# Mutating a minibinder against 2-hydroxychromene-2-carboxylate isomerase

The target was 2-hydroxychromene-2-carboxylate isomerase, an enzyme from Pseudomonadota bacteria.

Target sequence: MNTLRAIWYFDVISPYAYLHLKQLAQLPAGLTIHYRPVLFAGLLKHWGTKGPAELPAKRTHTYRQCVWSARTLGIAFQMPPRHPFNPLKVLRLLTGLGAPRAAVESAFDFIWGEGRDPDLEWPALCARLGVAADTPLIEDPAVKAALTAQTAEACAAGVWGVPTFRVREELFWGADSLPFMADFLADPALFQHPDMRRADGAEIGAERRR

The site combined a helical surface, running from Pro141 to Ala156 and rich in alanine, with strand residues including Arg5, Ile7, His34 and Arg36. Thr95, Gly96, Gly98 and Asp140 also belonged to it. The binder had 74 residues and faced the site with helix 2, helix 3 and the loop between them.

Starting binder: SPMKFEDFSKKDQKKIEKFTKEAQKAFDKGDEDEIQKLLYKAAKDANNDMSPNSNQLVLPIARIYVAFIQALES

This is the structural model for those sequences.
Amino acid sequence: MNTLRAIWYFDVISPYAYLHLKQLAQLPAGLTIHYRPVLFAGLLKHWGTKGPAELPAKRTHTYRQCVWSARTLGIAFQMPPRHPFNPLKVLRLLTGLGAPRAAVESAFDFIWGEGRDPDLEWPALCARLGVAADTPLIEDPAVKAALTAQTAEACAAGVWGVPTFRVREELFWGADSLPFMADFLADPALFQHPDMRRADGAEIGAERRR
Amino acid sequence: SPMKFEDFSKKDQKKIEKFTKEAQKAFDKGDEDEIQKLLYKAAKDANNDMSPNSNQLVLPIARIYVAFIQALES
């Protein structure tokens, strides 16, 4: 059987990643998804960009859009009491567990389905994932190195944000990218269509100084 | 539960062995930066495996990496 593979780069800090995860049925059944924890703050540092929560109006818009999208799609969604929260322990835990789909889904459901803060309720999150609250995984040097290497790999692949799918070396980023990715999977020559080639050929005509 | 070496496909086992061999050469030269570059390369190479468990390959390689780095710093 031919198996097409996609990498799903994510950080649990992203409500858009949660909404992506709940909509994976839009993708072909023959797609194998590799779940890749990355530190979103590491992407921001690498590219020199600000996250949505660092810009007050964008933060407000982002949360409202996610609540609206979840309601429209019938997805269970509850805002956690604090955002941004520190995702590092959760990302290390998922990395140490090998990021199996069930663990990734459970972590996102805990945070964004049930509106729970993973630091304030760390023992409950660990219990949900079947690990002890004092798990050595979150301070394990190998787990730390793996998360760093995965984040560096995502940067080298050109990933600028989460969630991002990478399939056949193409990147599909953001909340509304699933129909776009699905069309690409159905038509691998999508980017050879004349309008796509014209867009790809556009020159940079002006640059900011900073 | 982390996978054991024997649980990986032969292709993935060869990736682990390749990392170990290359990291040993860098270690013999005391080249810590090269060992780190090899870890990042292995993370990239793990994306090209057709095996269903290839997403778990980075962690066992990171364990080997940590062993080499700790030996250099001891």

All structures and effects described here were computed rather than measured. Each step mutated the running best, initially the starting binder, and was compared with it. Mutations always refer to the binder.

## Step 1: S54T, L59I and Q70E

In helix 3, Leu59 packed against the target's Gly96, Ala142 and Val143. Ser54 grazed target Arg5 and His34, and Gln70 grazed Pro141. Against the running best, the variant lost on predicted affinity and was dropped.

Ile59 kept only Val143, while Thr54 brushed Arg36 and Glu70 stayed near Pro141. Isoleucine branches closer to the backbone than leucine and may have fitted less well, although the three mutations could not be separated.

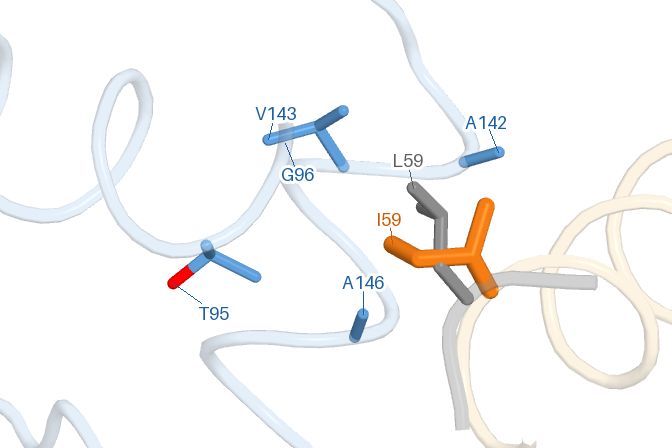
L59I near target Thr95, Gly96, Ala142, Val143 and Ala146, with the old side chain gray, the new one orange and target residues blue. The close-ups each come from a single predicted structure, whose polar contacts are dashed; the description keeps to bonds found in a majority of the models.

## Step 2: A43E, P52K and Q56M

Ala43 in helix 2 lay against the target's Ala149 and Glu153. Pro52 in the loop and Gln56 in helix 3 only brushed target His34 and Gly98, respectively. The variant's affinity was estimated to be far lower than that of the running best.

No reliable bound arrangement emerged. A larger, acidic residue beside Glu153 was a plausible cause, but it was not tested alone.

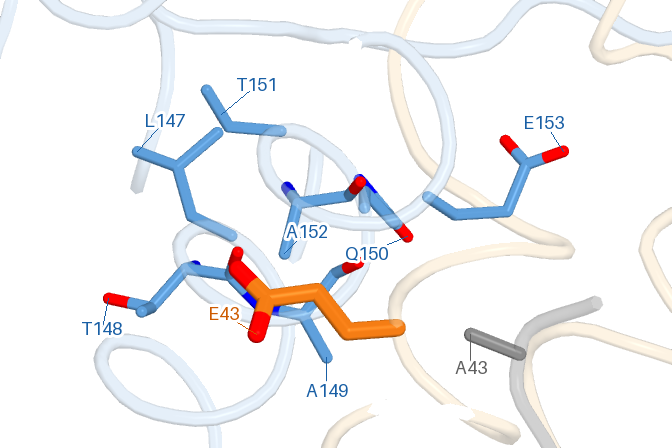
A43E laid onto the earlier design's pose, with target residues Leu147 to Glu153.

## Step 3: P52E

Loop residue Pro52 made only marginal contact with the target's His34. The binder carrying P52E showed a gain in predicted affinity and became the running best.

Glu52 lightly touched target Arg5 and His34. The binder's Met50 gained packing on Ile7, while its Asp49 lost a backbone hydrogen bond to Arg5. A negative charge near Arg5 may have helped, though no salt bridge appeared.

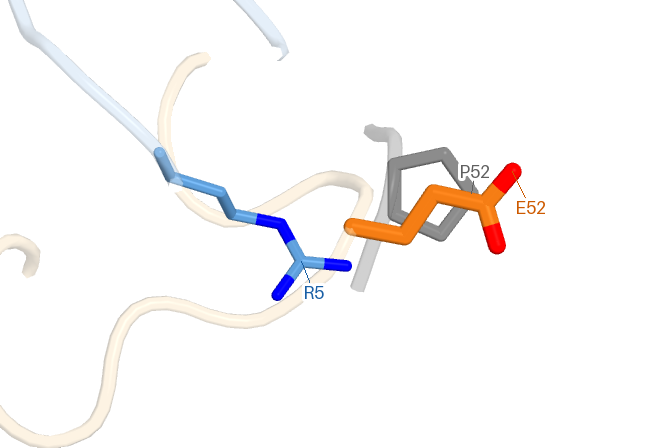
P52E beside target Arg5.

## Step 4: K15M, S51P and I64T

Ser51 in the loop hydrogen-bonded through its backbone to the target's Arg5. Lys15 in helix 1 and Ile64 in helix 3 had no persistent target contact. Together, the mutations were predicted to be very detrimental to binding.

None of the new residues held a contact. Proline lacks an amide hydrogen and restricts the backbone, so it may have distorted the loop, but the other mutations could have contributed.

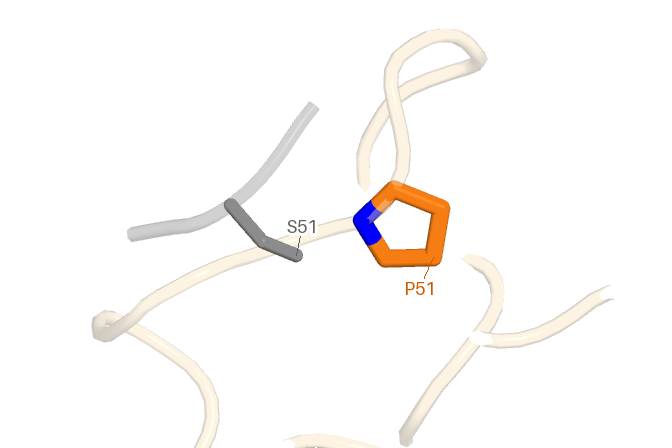
S51P, with the old binder laid onto the new pose and no target residue close enough to draw.

## Step 5: F27Y, Q36L and Y40F

Tyr40 in helix 2 rested on the target's Thr148, Ala149 and Ala152. Phe27 in helix 1 and Gln36 in helix 2 made no lasting target contact. The variant won on predicted affinity, and all three mutations were carried forward alongside P52E.

Phe40 kept the same partners, Tyr27 and Leu36 remained off the interface, and the binder's Met50 added packing on target Ala6. A ring without a hydroxyl may have suited this mostly nonpolar patch, but no single mutation could be credited.

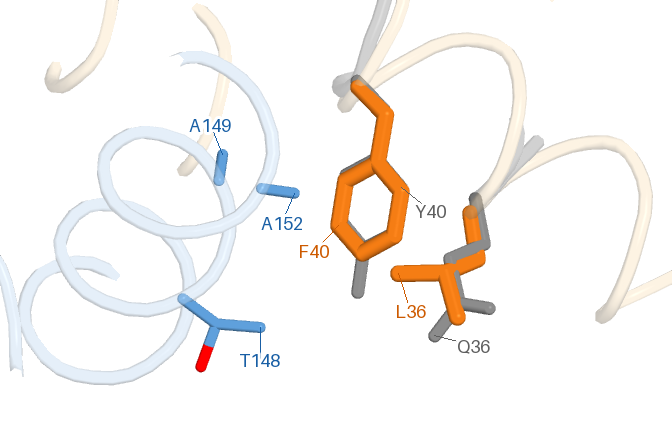
Y40F and Q36L, with target Thr148, Ala149 and Ala152.

## Step 6: N47D

Asn47 in helix 2 packed on the target's Ile7 and hydrogen-bonded to both Arg36 and Glu153. Affinity with N47D was estimated to fall far below that of the running best.

Asp47 kept Ile7 and formed a salt bridge with Arg36, but brought its negative charge close to Glu153. The binder's Ala43 also lost contact with Glu153. An amide can both donate and accept hydrogen bonds, which probably let asparagine serve two oppositely charged neighbors where a carboxylate suited only one.

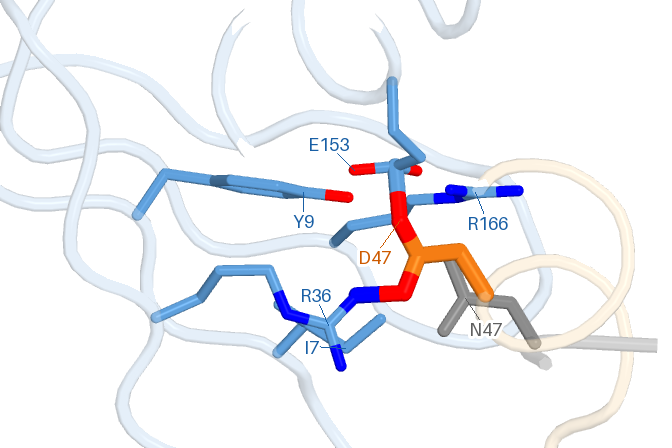
N47D among target Ile7, Tyr9, Arg36, Glu153 and Arg166.

## Step 7: S51M

In the running best, Ser51 now only skimmed the target's Arg5 and His34. The binder carrying S51M showed a large loss of predicted affinity.

Met51 found no steady partner. The binder's Met50 lost target Ala6, and its Gln56 lost a hydrogen bond that the running best made to the backbone of Gly98. Serine may have supported a loop shape that methionine could not.

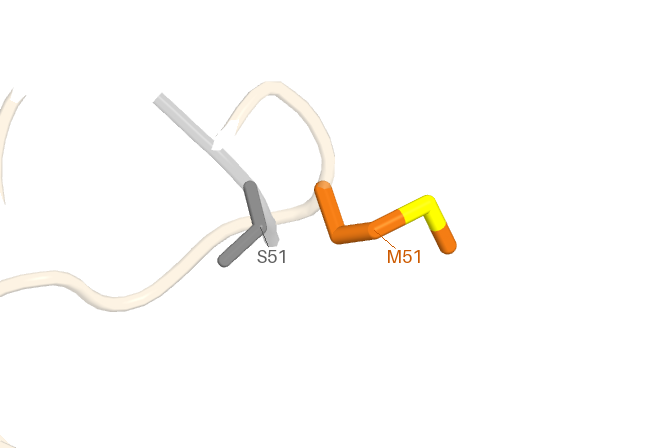
S51M, with no target residue close enough to draw.

## Step 8: E22D, N47D and Q70E

Asn47 linked the target's Arg36 and Glu153 while touching Ile7. Gln70 lay loosely near target Pro141, and Glu22 in helix 1 had no stable contact. This combination was likely, by the prediction, to be strongly detrimental to binding.

Asp47 again kept Ile7 and paired with Arg36, but no longer engaged Glu153. Asp22 and Glu70 held no contacts, and the binder's Gln56 lost its bond to Gly98. Given step 6, N47D may have been enough to explain the result.

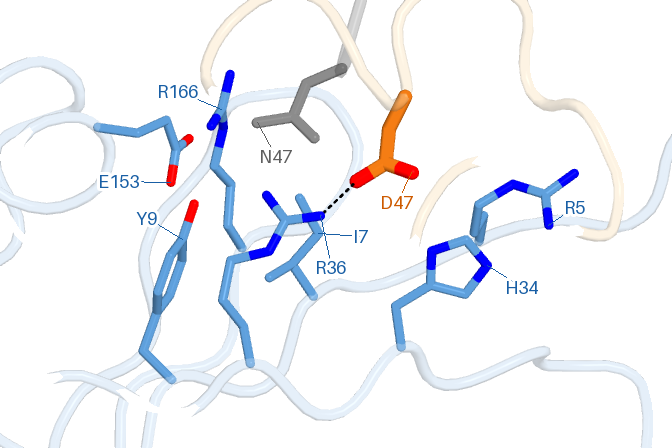
N47D with target Arg5, Ile7, Tyr9, His34, Arg36, Glu153 and Arg166.

## Step 9: S51P

Here Ser51, lightly touching the target's Arg5 and His34, became proline with no accompanying mutation. Against the running best, the variant lost heavily on predicted affinity.

It could not be placed on the target with confidence. With steps 4 and 7, this suggested that the loop tolerated neither a rigid nor a bulky residue here.

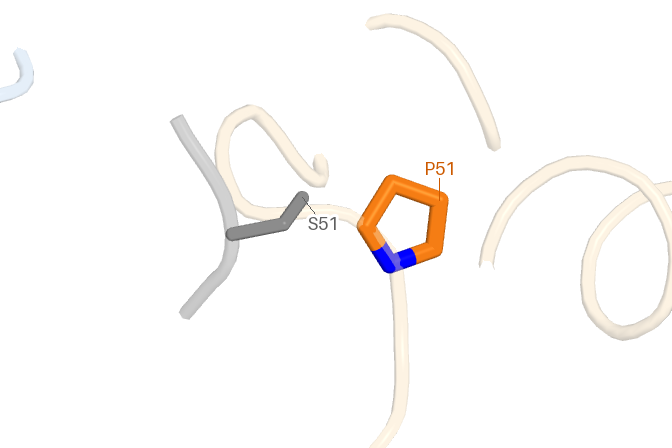
S51P laid onto the earlier design's pose, with no target residue close enough to draw.

## Step 10: D12A

Asp12 sat in helix 1 without a regular target partner. The D12A variant's affinity was estimated to be much lower than that of the running best.

Ala12 had no partner either, yet the binder's Asn55 lost target His34 and Gln56 lost its bond to Gly98. Direct contacts at position 12 did not explain this, and an effect on the binder's fold was only a possibility.

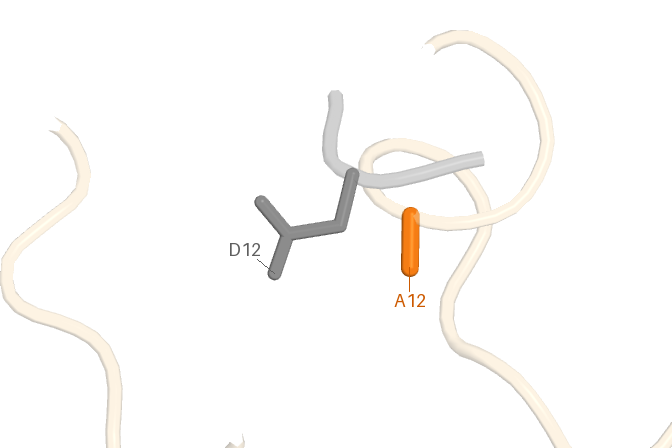
D12A, with no target residue close enough to draw.

## Step 11: L59V

Leu59 spanned the target's Gly96, Ala142 and Val143. Compared with the running best, the binder carrying L59V showed a steep drop in computed affinity.

Val59 gave up all three partners and touched Thr95 instead. Elsewhere, the binder's Ala43 lost Glu153 and Met50 lost Ala6. As with isoleucine, nonpolar character was apparently insufficient without leucine's shape and reach.

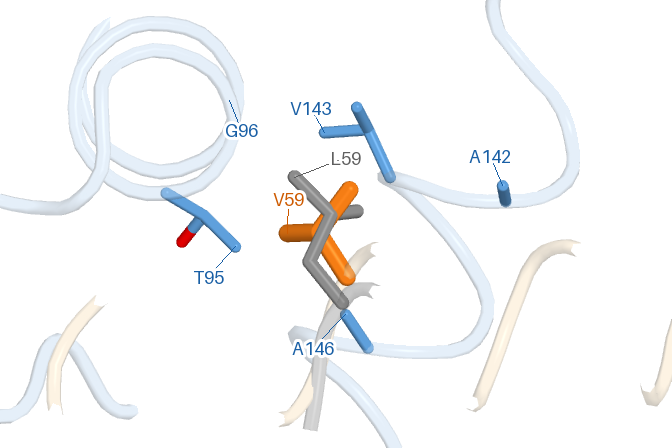
L59V near target Thr95, Gly96, Ala142, Val143 and Ala146.

## Step 12: A43L

The methyl group of Ala43 sat against the target's Ala149 and Glu153. A43L was predicted to harm binding severely.

Leu43 kept only Ala149. The binder's Phe40 lost Thr148, Leu59 lost Ala142, and Gln56 lost its bond to Gly98. These scattered losses suggested that extra bulk shifted the whole binder, which would also fit the glutamate variant in step 2.

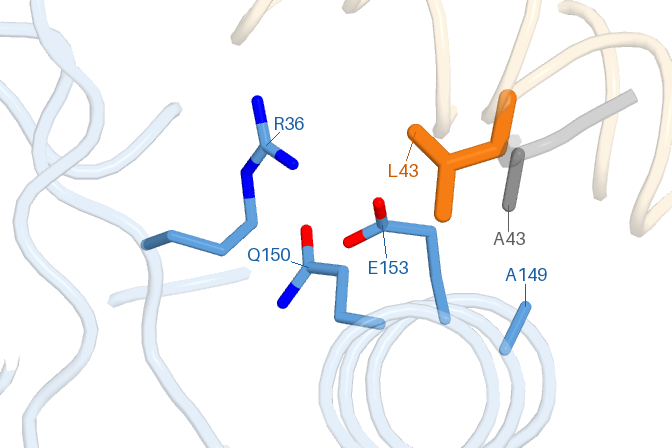
A43L beside target Arg36, Ala149, Gln150 and Glu153.

## Step 13: L39Q, M50V and L59V

Leu39 in helix 2 covered the target's Ala145 and Ala149. Met50 in the loop packed along target Arg5, Ala6 and Ile7, with a backbone hydrogen bond to Arg5, and Leu59 met Gly96, Ala142 and Val143. The variant lost by a wide margin on predicted affinity.

No dependable complex was obtained. Three nonpolar contacts had been shortened or made polar, but L59V was already costly alone, so the other two effects remained unknown.

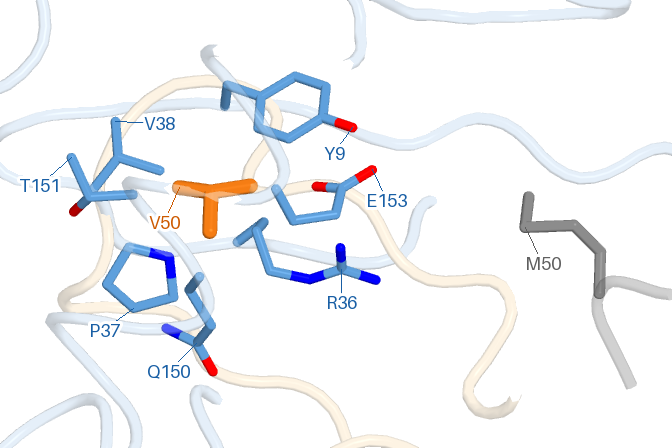
M50V laid onto the earlier design's pose, with target Tyr9, Arg36, Pro37, Val38, Gln150, Thr151 and Glu153.

## Step 14: E52K, L59E and Y65K

Glu52 grazed the target's Arg5 and His34, Leu59 lay on Gly96, Ala142 and Val143, and Tyr65 in helix 3 leaned on Ala145. The variant's estimated affinity was far below that of the running best.

Its position on the target was uncertain. Placing charges against nonpolar surface and a lysine near Arg5 could each have been unfavorable.

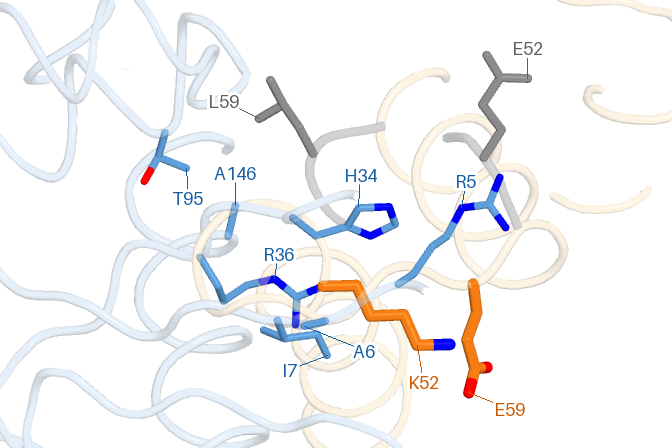
L59E and E52K laid onto the earlier design's pose, with target Arg5, Ala6, Ile7, His34, Arg36, Thr95 and Ala146.

## Step 15: G30K, F40Y and E52S

Phe40 covered the target's Thr148, Ala149 and Ala152, and Glu52 brushed Arg5 and His34. Gly30, in the loop after helix 1, made no lasting contact. The binder carrying these mutations showed a large loss of predicted affinity.

Tyr40 kept the same partners, Ser52 brushed only His34, and Lys30 had none. The binder's Ala43 lost Glu153, and Gln56 lost its bond to Gly98. Removing two previously adopted residues may have mattered, as may replacing a flexible loop glycine.

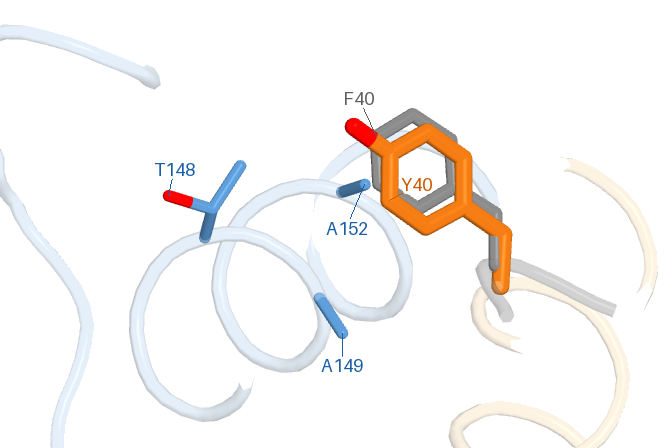
F40Y against target Thr148, Ala149 and Ala152.

## Step 16: R63V

Arg63 in helix 3 formed a salt bridge with the target's Asp140 and packed on Ala142. Relative to the running best, R63V was expected to weaken binding greatly.

Val63 retained Ala142 but could not pair with Asp140. The binder's Met50 lost Ala6, and Gln56 lost its bond to Gly98. The salt bridge had probably helped to anchor helix 3.

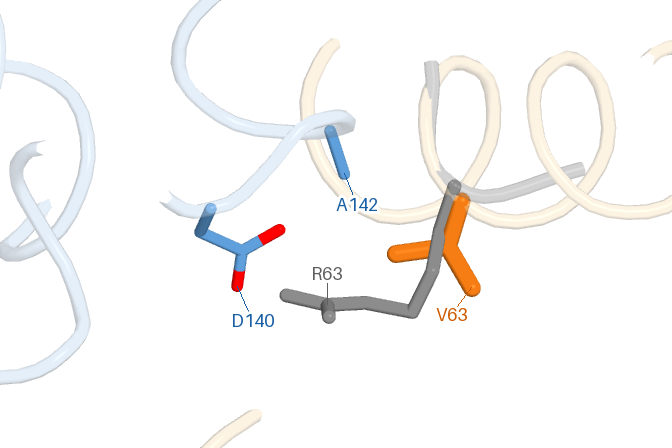
R63V beside target Asp140 and Ala142.

## Step 17: L59K

This mutation put lysine where Leu59 met the target's Gly96, Ala142 and Val143. The variant lost decisively on predicted affinity.

No trustworthy binding geometry resulted. Lysine offered length, but this nonpolar patch probably could not accommodate a charge, consistent with the glutamate variant in step 14.

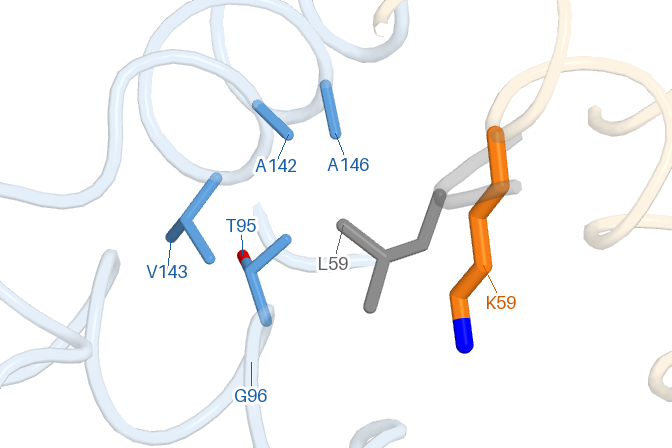
L59K laid onto the earlier design's pose, with target Thr95, Gly96, Ala142, Val143 and Ala146.

## Step 18: Q56E, R63L and V66I

Along helix 3, Gln56 touched the target's Gly98 and hydrogen-bonded to its backbone, Arg63 paired with Asp140 and lay on Ala142, and Val66 packed on Pro141 and Ala142. The variant's affinity was estimated to be far lower than that of the running best.

It had no convincing placement on the target. Leucine could not make the salt bridge, echoing step 16, and glutamate lacked glutamine's hydrogen-bond donor, but their shares were unresolved.

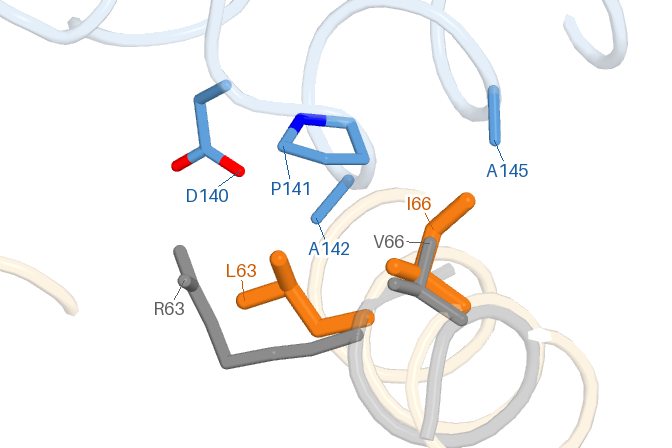
V66I and R63L laid onto the earlier design's pose, with target Asp140, Pro141, Ala142 and Ala145.

## The final design

The overall best came from step 5 and carried F27Y, Q36L, Y40F and P52E. Its predicted binding was far better than that of the starting binder, and its interface was modelled with confidence.

Final binder: SPMKFEDFSKKDQKKIEKFTKEAQKAYDKGDEDEILKLLFKAAKDANNDMSENSNQLVLPIARIYVAFIQALES

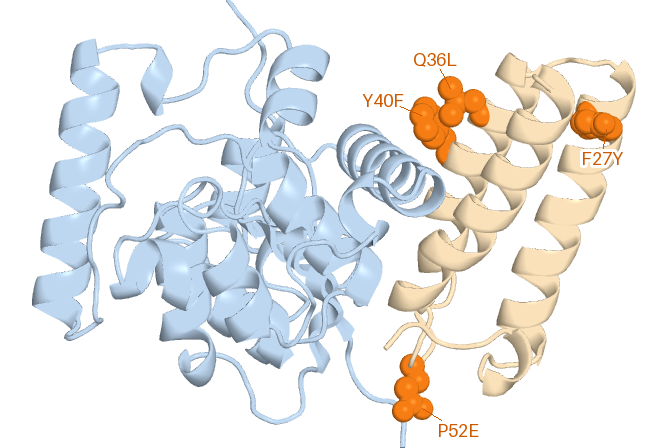
The final complex, with the target pale blue, the binder pale orange and side chains that differ from the start as orange spheres.

## What this target wants from a binder

The predictions favored close nonpolar packing on the target's alanine-rich helix. The clearest preferences were for the binder's Leu59 against Gly96, Ala142 and Val143, and for a small Ala43 against Ala149 and Glu153. Binder residues Leu39, Phe40, Val58, Ala62, Tyr65 and Val66 extended this surface, and Met50 packed along the target's Arg5 to Ile7, though none was mutated alone.

Among polar contacts, the predictions favored a neutral amide at binder position 47, between target Arg36 and Glu153, and arginine at 63, opposite Asp140. In the loop, they favored serine at 51 and glutamate at 52. The binder's Asn55 and Gln56 added hydrogen bonds to target Tyr35, Arg36 and Gly98, but their individual value was untested.

The predictions argued against bulk at 43, aspartate at 47, proline or methionine at 51, charged or beta-branched residues at 59, and loss of the positive charge at 63. They also favored keeping Asp12, a reminder that a residue without target contacts was not necessarily free to change.